Q: The target is a response regulator receiver from Gammaproteobacteria.

Target sequence: MLEKMFEQAQNAYKPMNELLNLNTKVFEEMAEKQKTLVTEMMNDGMAFAKELGSQKDFSGVYQAQKSYMEGLQDKLVSASTDFYEMFTSTQEKAGEVIKSAATV

Starting minibinder sequence: SPPGPVVFTVVAVFAGNPEKAEKAREIGEELDRLNAELIRLEAEGRREEAMEVLEEMAEKREELAELLEEEISQ

In silico complex, binder last:
């Protein structure tokens, strides 16, 4: 009797802790992504400003701007994909936790 | 205080689409607020309320994932 009651208390508490851990993990991953993205965008912006300042004609300015915009687009597409995967992976894991907790 | 990680990330991701950026920012603000509420409820031992917040956060994450999917497929 006591062993069954202890197991039931543990089972009710465990899914809550797992859901809390999943939420904490996604916010930690987003904070790390934020740090990386800010650093990369700052470095790209500084490199663009330096390259732009060394150009002497419209062709050079156009190519510098095009290269910067393409690199930025690549980073933003990558960040969008990573963000989408973080959220959908978290939802899938949360669903597994809830389903496992409902098992007889 | 600085913006939460969800708001910052969505503003950066949607910088080229102001209308989607505004909607994503609103969802991100709610997610960042709900996460702060979750931490507070957990610290106070209010487990049932924390579960309700986790469910609301899951709904908001799904809404945001839909916006991201639309942006990625463009």
């Amino acid at each position: 009797m006591l062993e069954k009651m202890f197991e039931q208390a543990q089972n009710a508490y465990k899914p809550m802790n797992e859901l809390l851990n999943l939420n904490t993990k996604v916010f930690e991953e987003m904070a790390e992504k934020q740090k990386t993205l800010v650093t990369e965008m700052m470095n790209d912006g500084m490199a663009f400003a330096k390259e732009l300042g060394s150009q002497k004609d419209f062709s050079g300015v156009y190519q510098a701007q095009k290269s910067y915009m393409e690199g930025l687009q690549d980073k933003l597409v990558s960040a969008s994909t990573d963000f989408y995967e973080m959220f959908t992976s978290t939802q899938e894991k949360a669903g597994e936790v809830i389903k496992s907790a409902a098992t007889v | 205080s600085p913006p939460g990680p969800v708001v910052f990330t969505v503003v950066a991701v949607f910088a080229g689409n102001p209308e989607k950026a505004e909607k994503a920012r609103e969802i991100g603000e709610e997610l960042d607020r709900l996460n702060a509420e979750l931490i507070r409820l957990e610290a106070e031992g209010r487990r049932e309320e924390a579960m309700e917040v986790l469910e609301e956060m899951a709904e908001k994450r799904e809404e945001l994932a839909e916006l991201l999917e639309e942006e990625i497929s463009q």

A: All structures and binding outcomes discussed here come from a model, and none from measurement.

Q: What does R61V, in the binder's third helix, do?

A: It is predicted to impair binding. In the starting design, binder Arg61 lies against target Phe87 and Gln91 and forms a hydrogen bond with Gln91. Valine is much shorter and its side chain cannot hydrogen-bond, which may explain the loss, although the model cannot place this variant reliably. The starting design remains the template, the sequence on which the next variant is built.

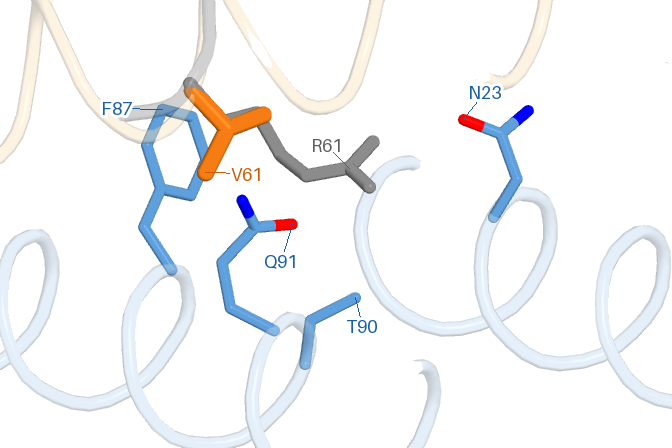
R61V laid onto the template's pose, with the old side chain gray, the new one orange, and target Asn23, Phe87, Thr90 and Gln91 blue. Dashes in these pictures mark polar contacts in a single prediction; the discussion ignores those that don't recur across predictions.

Q: What about E71F, near the end of that helix?

A: This variant is predicted to bind more tightly. Binder Glu71 has no consistent partner, whereas phenylalanine rests against target Val77 and Ser80, plausibly giving that patch a better nonpolar cover. Elsewhere, binder Leu68 gains contact with target Phe87, while binder Leu31 and Arg61 lose it. E71F enters the template.

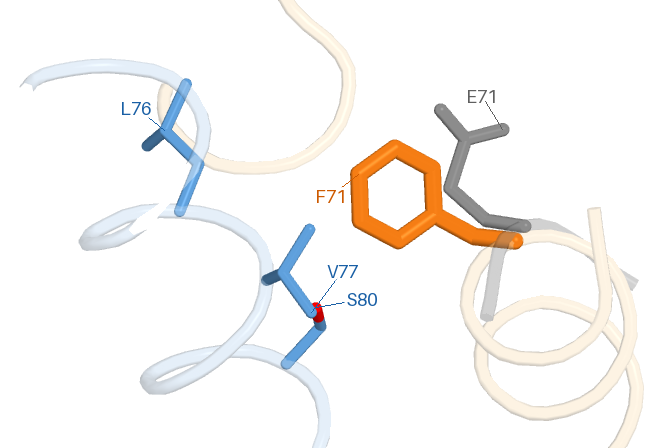
E71F beside target Leu76, Val77 and Ser80.

Q: How does F8Q, in the first helix, compare?

A: Predicted affinity is about the same. Binder Phe8 touches target Gln34 and Val38, and glutamine replaces that packing with a hydrogen bond to Gln34. One kind of interaction seems to make up for the other. The template keeps Phe8.

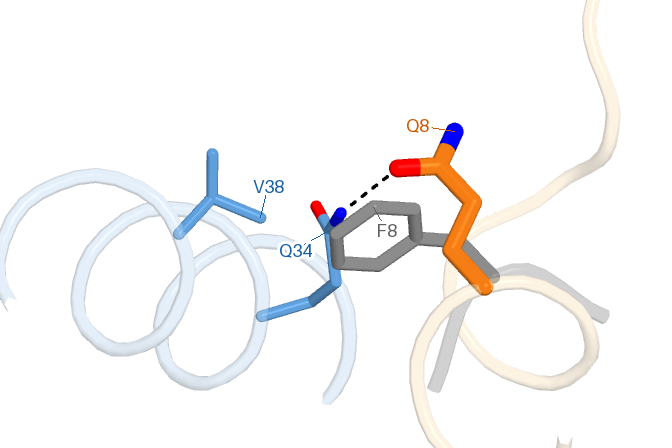
F8Q with target Gln34 and Val38.

Q: And A12I in the first helix, together with N35I in the second?

A: The pair is predicted to bind far more weakly and is not kept. In the template, binder Ala12 only grazes target Leu76, while binder Asn35 hydrogen-bonds to target Asn23 and lies against Phe27. Isoleucine could crowd the first site and cannot supply the hydrogen bond at the second. The variant has no dependable structure, however, and neither change can be blamed alone.

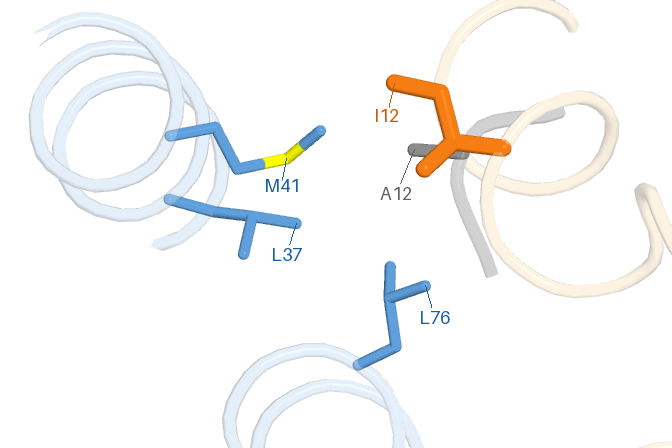
A12I near target Leu37, Met41 and Leu76.

Q: What happens with A12P on its own?

A: It scores level with the template, so alanine stays. Proline likewise makes only glancing contact with target Leu76. Its neighbours adjust: binder Thr9 trades target Phe83 for Gln34, and binder Val10 picks up Phe83. Proline often disturbs a helix, but the model shows no clear net cost here.

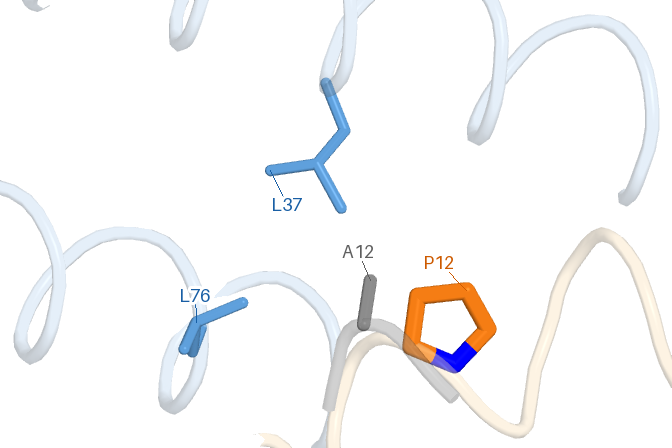
A12P near target Leu37 and Leu76.

Q: What does L68G do in the third helix?

A: Predicted affinity is much lower, and the change is dropped. Binder Leu68 sits among target Ser80, Phe83, Tyr84 and Phe87, a largely aromatic surface that suits a hydrophobic side chain. With glycine, the model finds no convincing arrangement of the complex. Removing the side chain probably leaves a gap, and glycine may also loosen the helix.

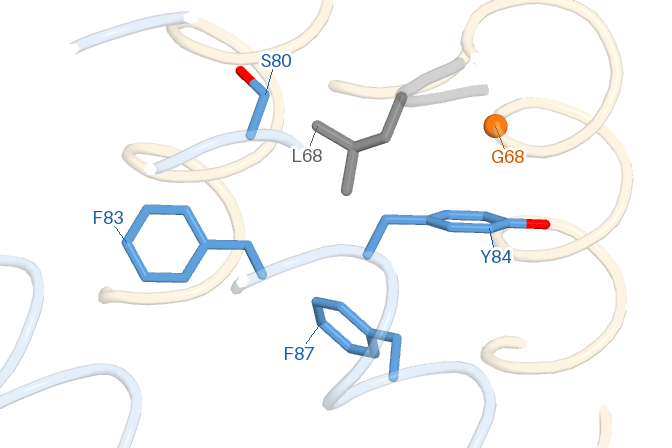
L68G with target Ser80, Phe83, Tyr84 and Phe87.

Q: How about E42I, in the second helix?

A: It scores below the template. Binder residue 42 touches target Leu20 as either glutamate or isoleucine, so the local contact does not explain the result. Farther away, binder Arg61 loses its hydrogen bond to target Gln91, and binder Leu38 loses contact with target Asn23, so the cost may be indirect. Glu42 stays.

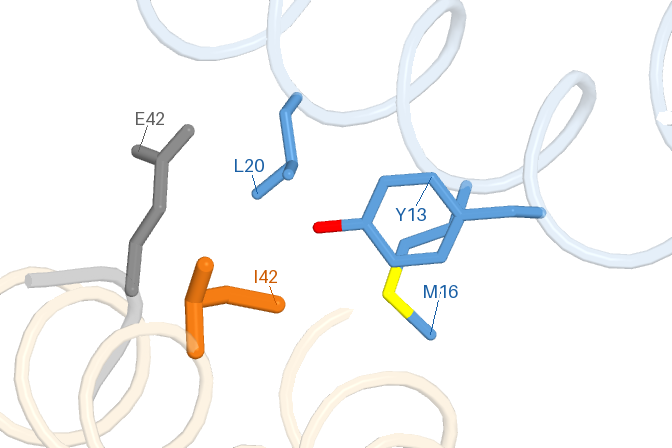
E42I beside target Tyr13, Met16 and Leu20.

Q: What if L68D and I72H are combined in the third helix?

A: That variant is less likely to bind, by the model, and neither change is kept. In the template, binder Ile72 extends the hydrophobic patch of Leu68, covering target Ser80, Thr81 and Tyr84. The new contacts are too uncertain to describe. A charged aspartate facing the target's aromatic rings is probably unfavorable, but its effect cannot be separated from that of the histidine.

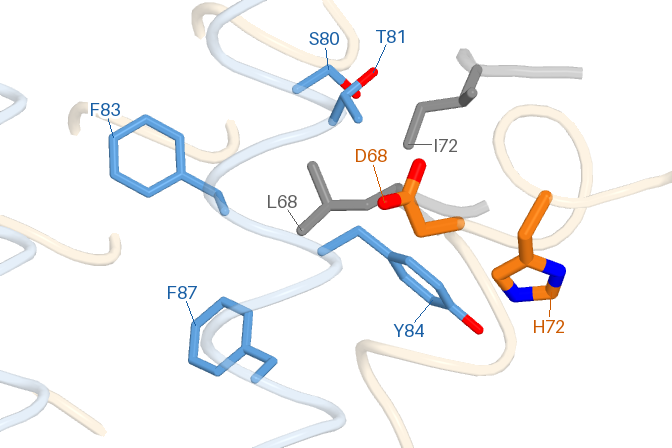
L68D and I72H with target Ser80, Thr81, Phe83, Tyr84 and Phe87.

Q: And L68T alone?

A: It is predicted to bind more weakly, and its position on the target is unresolved. Threonine is shorter and more polar than leucine, and less at home in a helix. Taken with the glycine result, this suggests that target Phe83, Tyr84 and Phe87 need a substantial nonpolar partner. The template retains Leu68.

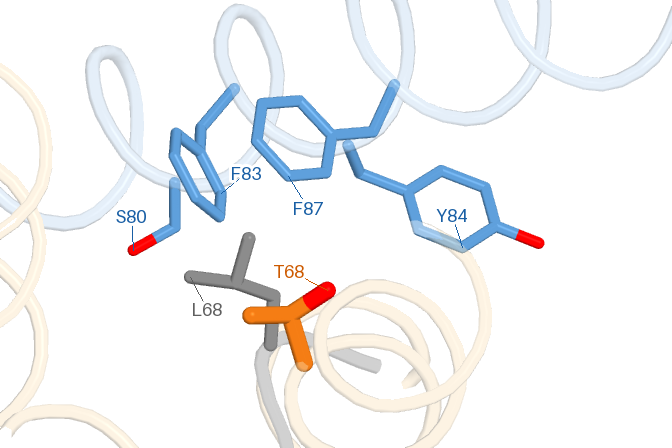
L68T facing target Ser80, Phe83, Tyr84 and Phe87.

Q: What is the effect of N35S?

A: Predicted affinity is lower, so binder Asn35 stays. Serine still touches target Phe27, but the hydrogen bond to target Asn23 disappears. Being polar is apparently not enough here, perhaps because serine is too short to reach the partner that asparagine's amide reaches.

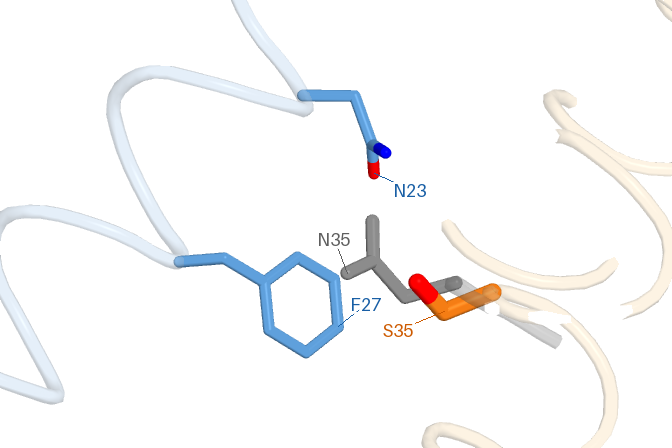
N35S with target Asn23 and Phe27.

Q: How does the binder fare with T9I in the first helix and A58M in the third?

A: Together they are predicted to improve binding. Binder Ile9 keeps threonine's contact with target Phe83 while offering the ring a wholly nonpolar side chain. Binder Met58 keeps alanine's backbone hydrogen bond to target Gln91 and adds packing against Gln91, Ala94 and Ile98. Binder Arg61 also regains target Phe87. Greater hydrophobic burial is a plausible reason, though the credit cannot be divided between the changes. Both enter the template.

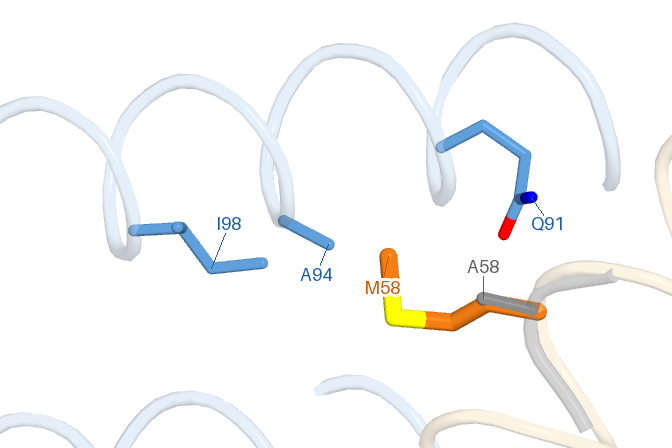
A58M alongside target Gln91, Ala94 and Ile98.

Q: What about R47Y with E69Y, at opposite ends of the third helix?

A: Predicted binding is essentially unchanged. Binder Arg47 touches target Tyr13 and Met16 and hydrogen-bonds to Asn17, whereas tyrosine keeps only Met16. Binder residue 69 meets target Tyr84 either way, and binder Ala65 gains target Phe87. The contacts do not make clear why the losses cost so little. Neither change is carried forward.

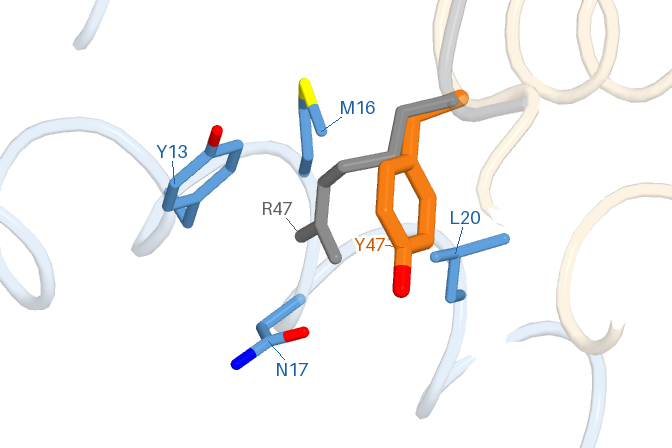
R47Y with target Tyr13, Met16, Asn17 and Leu20.

Q: What does L38M do in the second helix?

A: It is predicted to impair binding. Methionine touches target Leu20 and Asn23 just as binder Leu38 does, so the contacts offer no explanation. Leucine's branched, less flexible side chain may simply fit better, and it stays in the template.

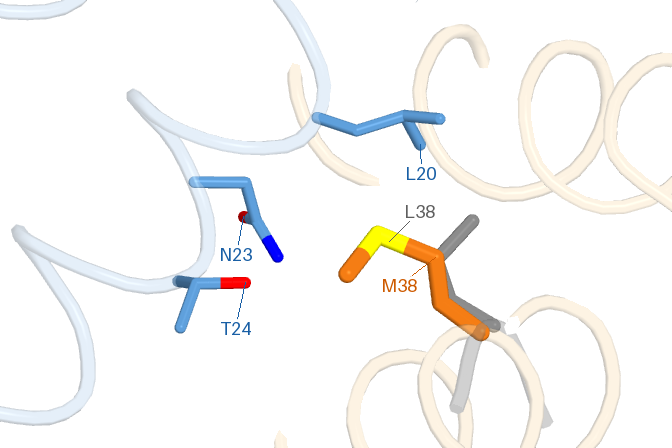
L38M beside target Leu20, Asn23 and Thr24.

Q: How does F71L compare with the template?

A: It is predicted to bind much more tightly. Binder Phe71 rests against target Val77 and Ser80, while leucine only brushes Ser80, so local packing does not account for the gain. The new contacts are toward the binder's other terminus: Pro3 forms a backbone hydrogen bond with target Gln34, Phe8 reaches target Leu37, and Ile9 reaches target Lys33. Meanwhile, binder Met58 gives up packing against target Gln91 and Ala94, and binder Leu68 loses target Phe87. The smaller side chain may let the binder settle in a way that favors its first helix. Leu71 becomes part of the template.

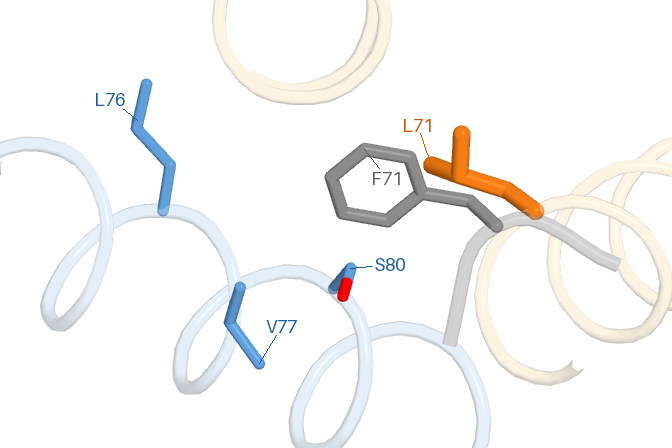
F71L near target Leu76, Val77 and Ser80.

Q: What happens with N35F?

A: This variant scores far below the template and is set aside. Phenylalanine loses both the hydrogen bond to target Asn23 and the contact with target Phe27, and only skims Asn23. The binder shifts on the target, and its Pro3, Pro5 and Phe8 lose contacts with target Gln34 or Leu37. Like isoleucine and serine, phenylalanine lacks the amide that this site seems to favor, and its bulk may add to the problem.

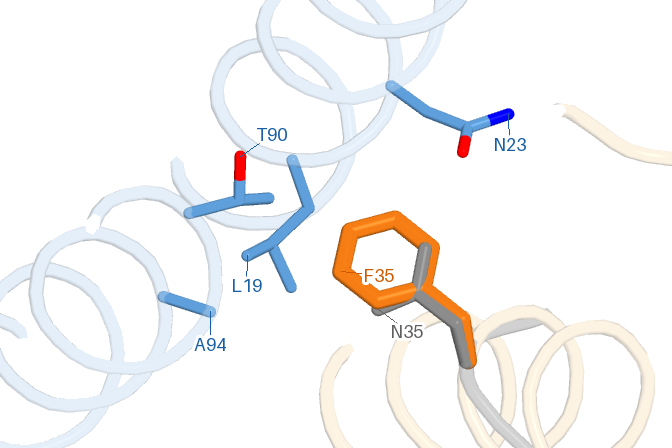
N35F, with the template laid onto the variant's pose, near target Leu19, Asn23, Thr90 and Ala94.

Q: And R61F?

A: By the model, it is much less likely to bind. In the current template, binder Arg61 hydrogen-bonds to both target Asn23 and Gln91 while lying against Phe87. Phenylalanine touches target Val26, Phe27 and Phe87 but can form neither bond, and binder Pro3 and Pro5 also lose target Gln34. The added hydrophobic contact apparently cannot replace the polar bridge, so Arg61 stays.

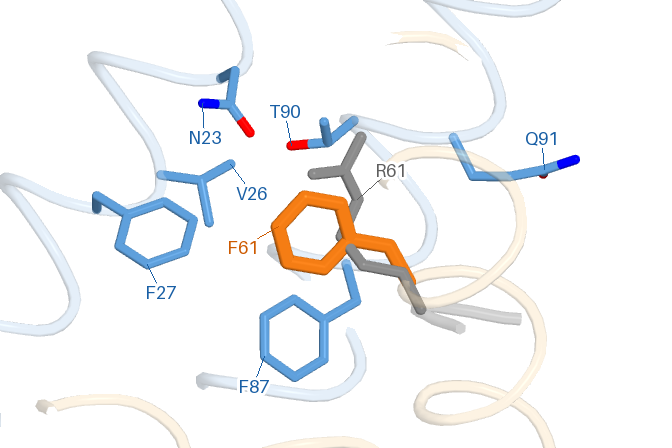
R61F among target Asn23, Val26, Phe27, Phe87, Thr90 and Gln91.

Q: What about M51A, early in the third helix?

A: Predicted affinity hardly moves. Binder Met51 touches target Met16 and Leu19, and alanine keeps only Met16. Elsewhere, binder Met57 gains target Asn23, and binder Pro3 loses its hydrogen bond to target Gln34. Neither that bond nor the long side chain at position 51 appears essential. The template keeps Met51.

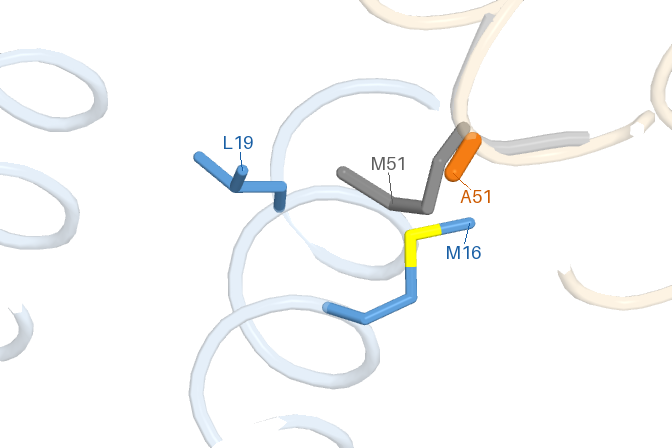
M51A with target Met16 and Leu19.

Q: What comes of pairing R47I with L68W?

A: The variant is predicted to bind more weakly and is not adopted. Binder Ile47 loses arginine's hydrogen bond to target Asn17 and its contact with Tyr13, and scarcely reaches Met16 and Leu20. Binder Trp68 keeps target Phe83 and Tyr84 and adds packing and a hydrogen bond with Ser80, while binder Ile9 trades target Met30 and Lys33 for Ala79. The large ring may disturb the neighbouring helix, but either change could be responsible.

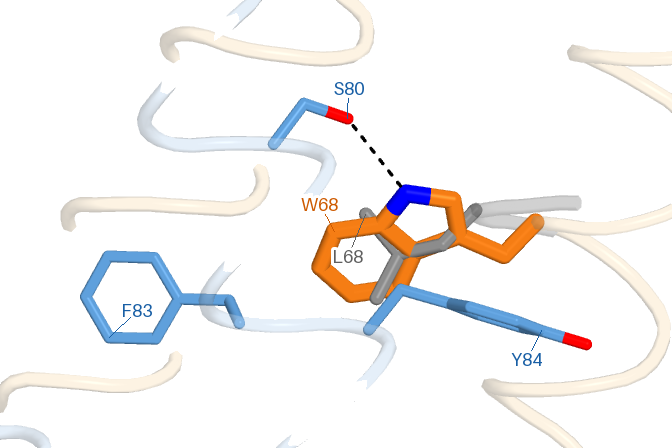
L68W with target Ser80, Phe83 and Tyr84.

Q: How does R61G fare?

A: Its predicted affinity is far lower, and the template is unchanged. Glycine has only marginal contact with target Phe87 and Gln91, and arginine's hydrogen bonds to target Asn23 and Gln91 are gone. Binder Met58 also loses its backbone bond to Gln91. Along with valine and phenylalanine, this points to a need for both length and a hydrogen-bonding tip.

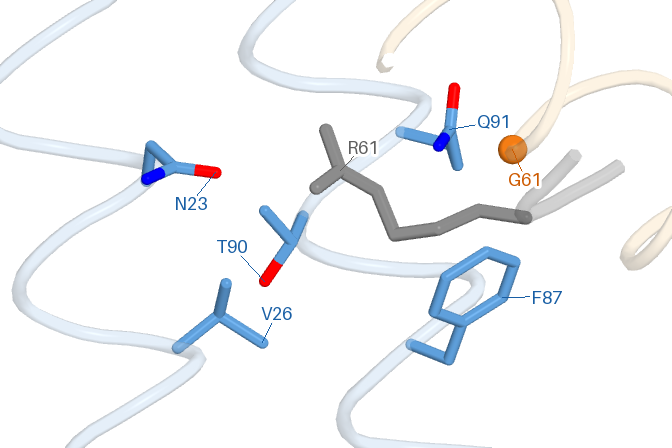
R61G with target Asn23, Val26, Phe87, Thr90 and Gln91.

Q: Which design ranks highest overall?

A: The one that differs from the start by T9I, A58M and E71L. It is predicted to bind far more tightly than the starting design, and the model is confident about its interface.

Its sequence is: SPPGPVVFIVVAVFAGNPEKAEKAREIGEELDRLNAELIRLEAEGRREEAMEVLEEMMEKREELAELLEELISQ

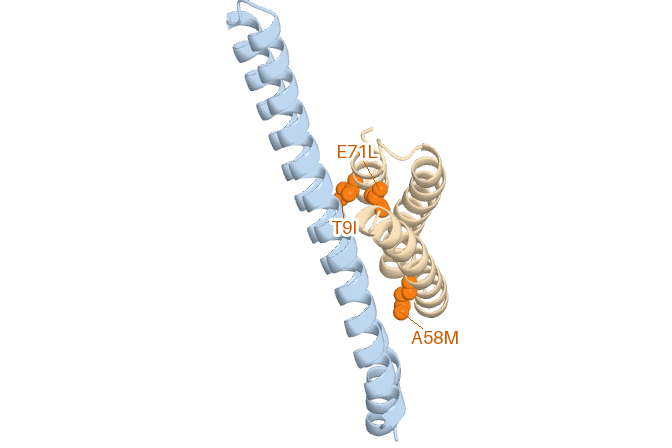
The whole final complex, with the target pale blue, the binder pale orange, and the side chains from T9I, A58M and E71L as orange spheres.

Q: What does this target want from a binder?

A: The predictions favor a broad hydrophobic face around a precise polar core. In that core, binder Asn35 hydrogen-bonds to target Asn23, and binder Arg61 bridges target Asn23 and Gln91. Every variant that replaces either one scores lower.

Around them, the model favors leucine at binder position 68, against target Phe83 and Tyr84, and keeping binder Leu38 and Glu42 beside target Leu20. Binder Ile9 and Met58 are favored as a pair. At binder position 71, leucine ranks above phenylalanine, and phenylalanine above glutamate, even though leucine makes little direct contact. Binder positions 8, 12 and 51 tolerate glutamine, proline and alanine, respectively.

The predictions argue against small or polar side chains at binder position 68, against shortening Asn35 or Arg61, and against trading their hydrogen bonds for hydrophobic bulk.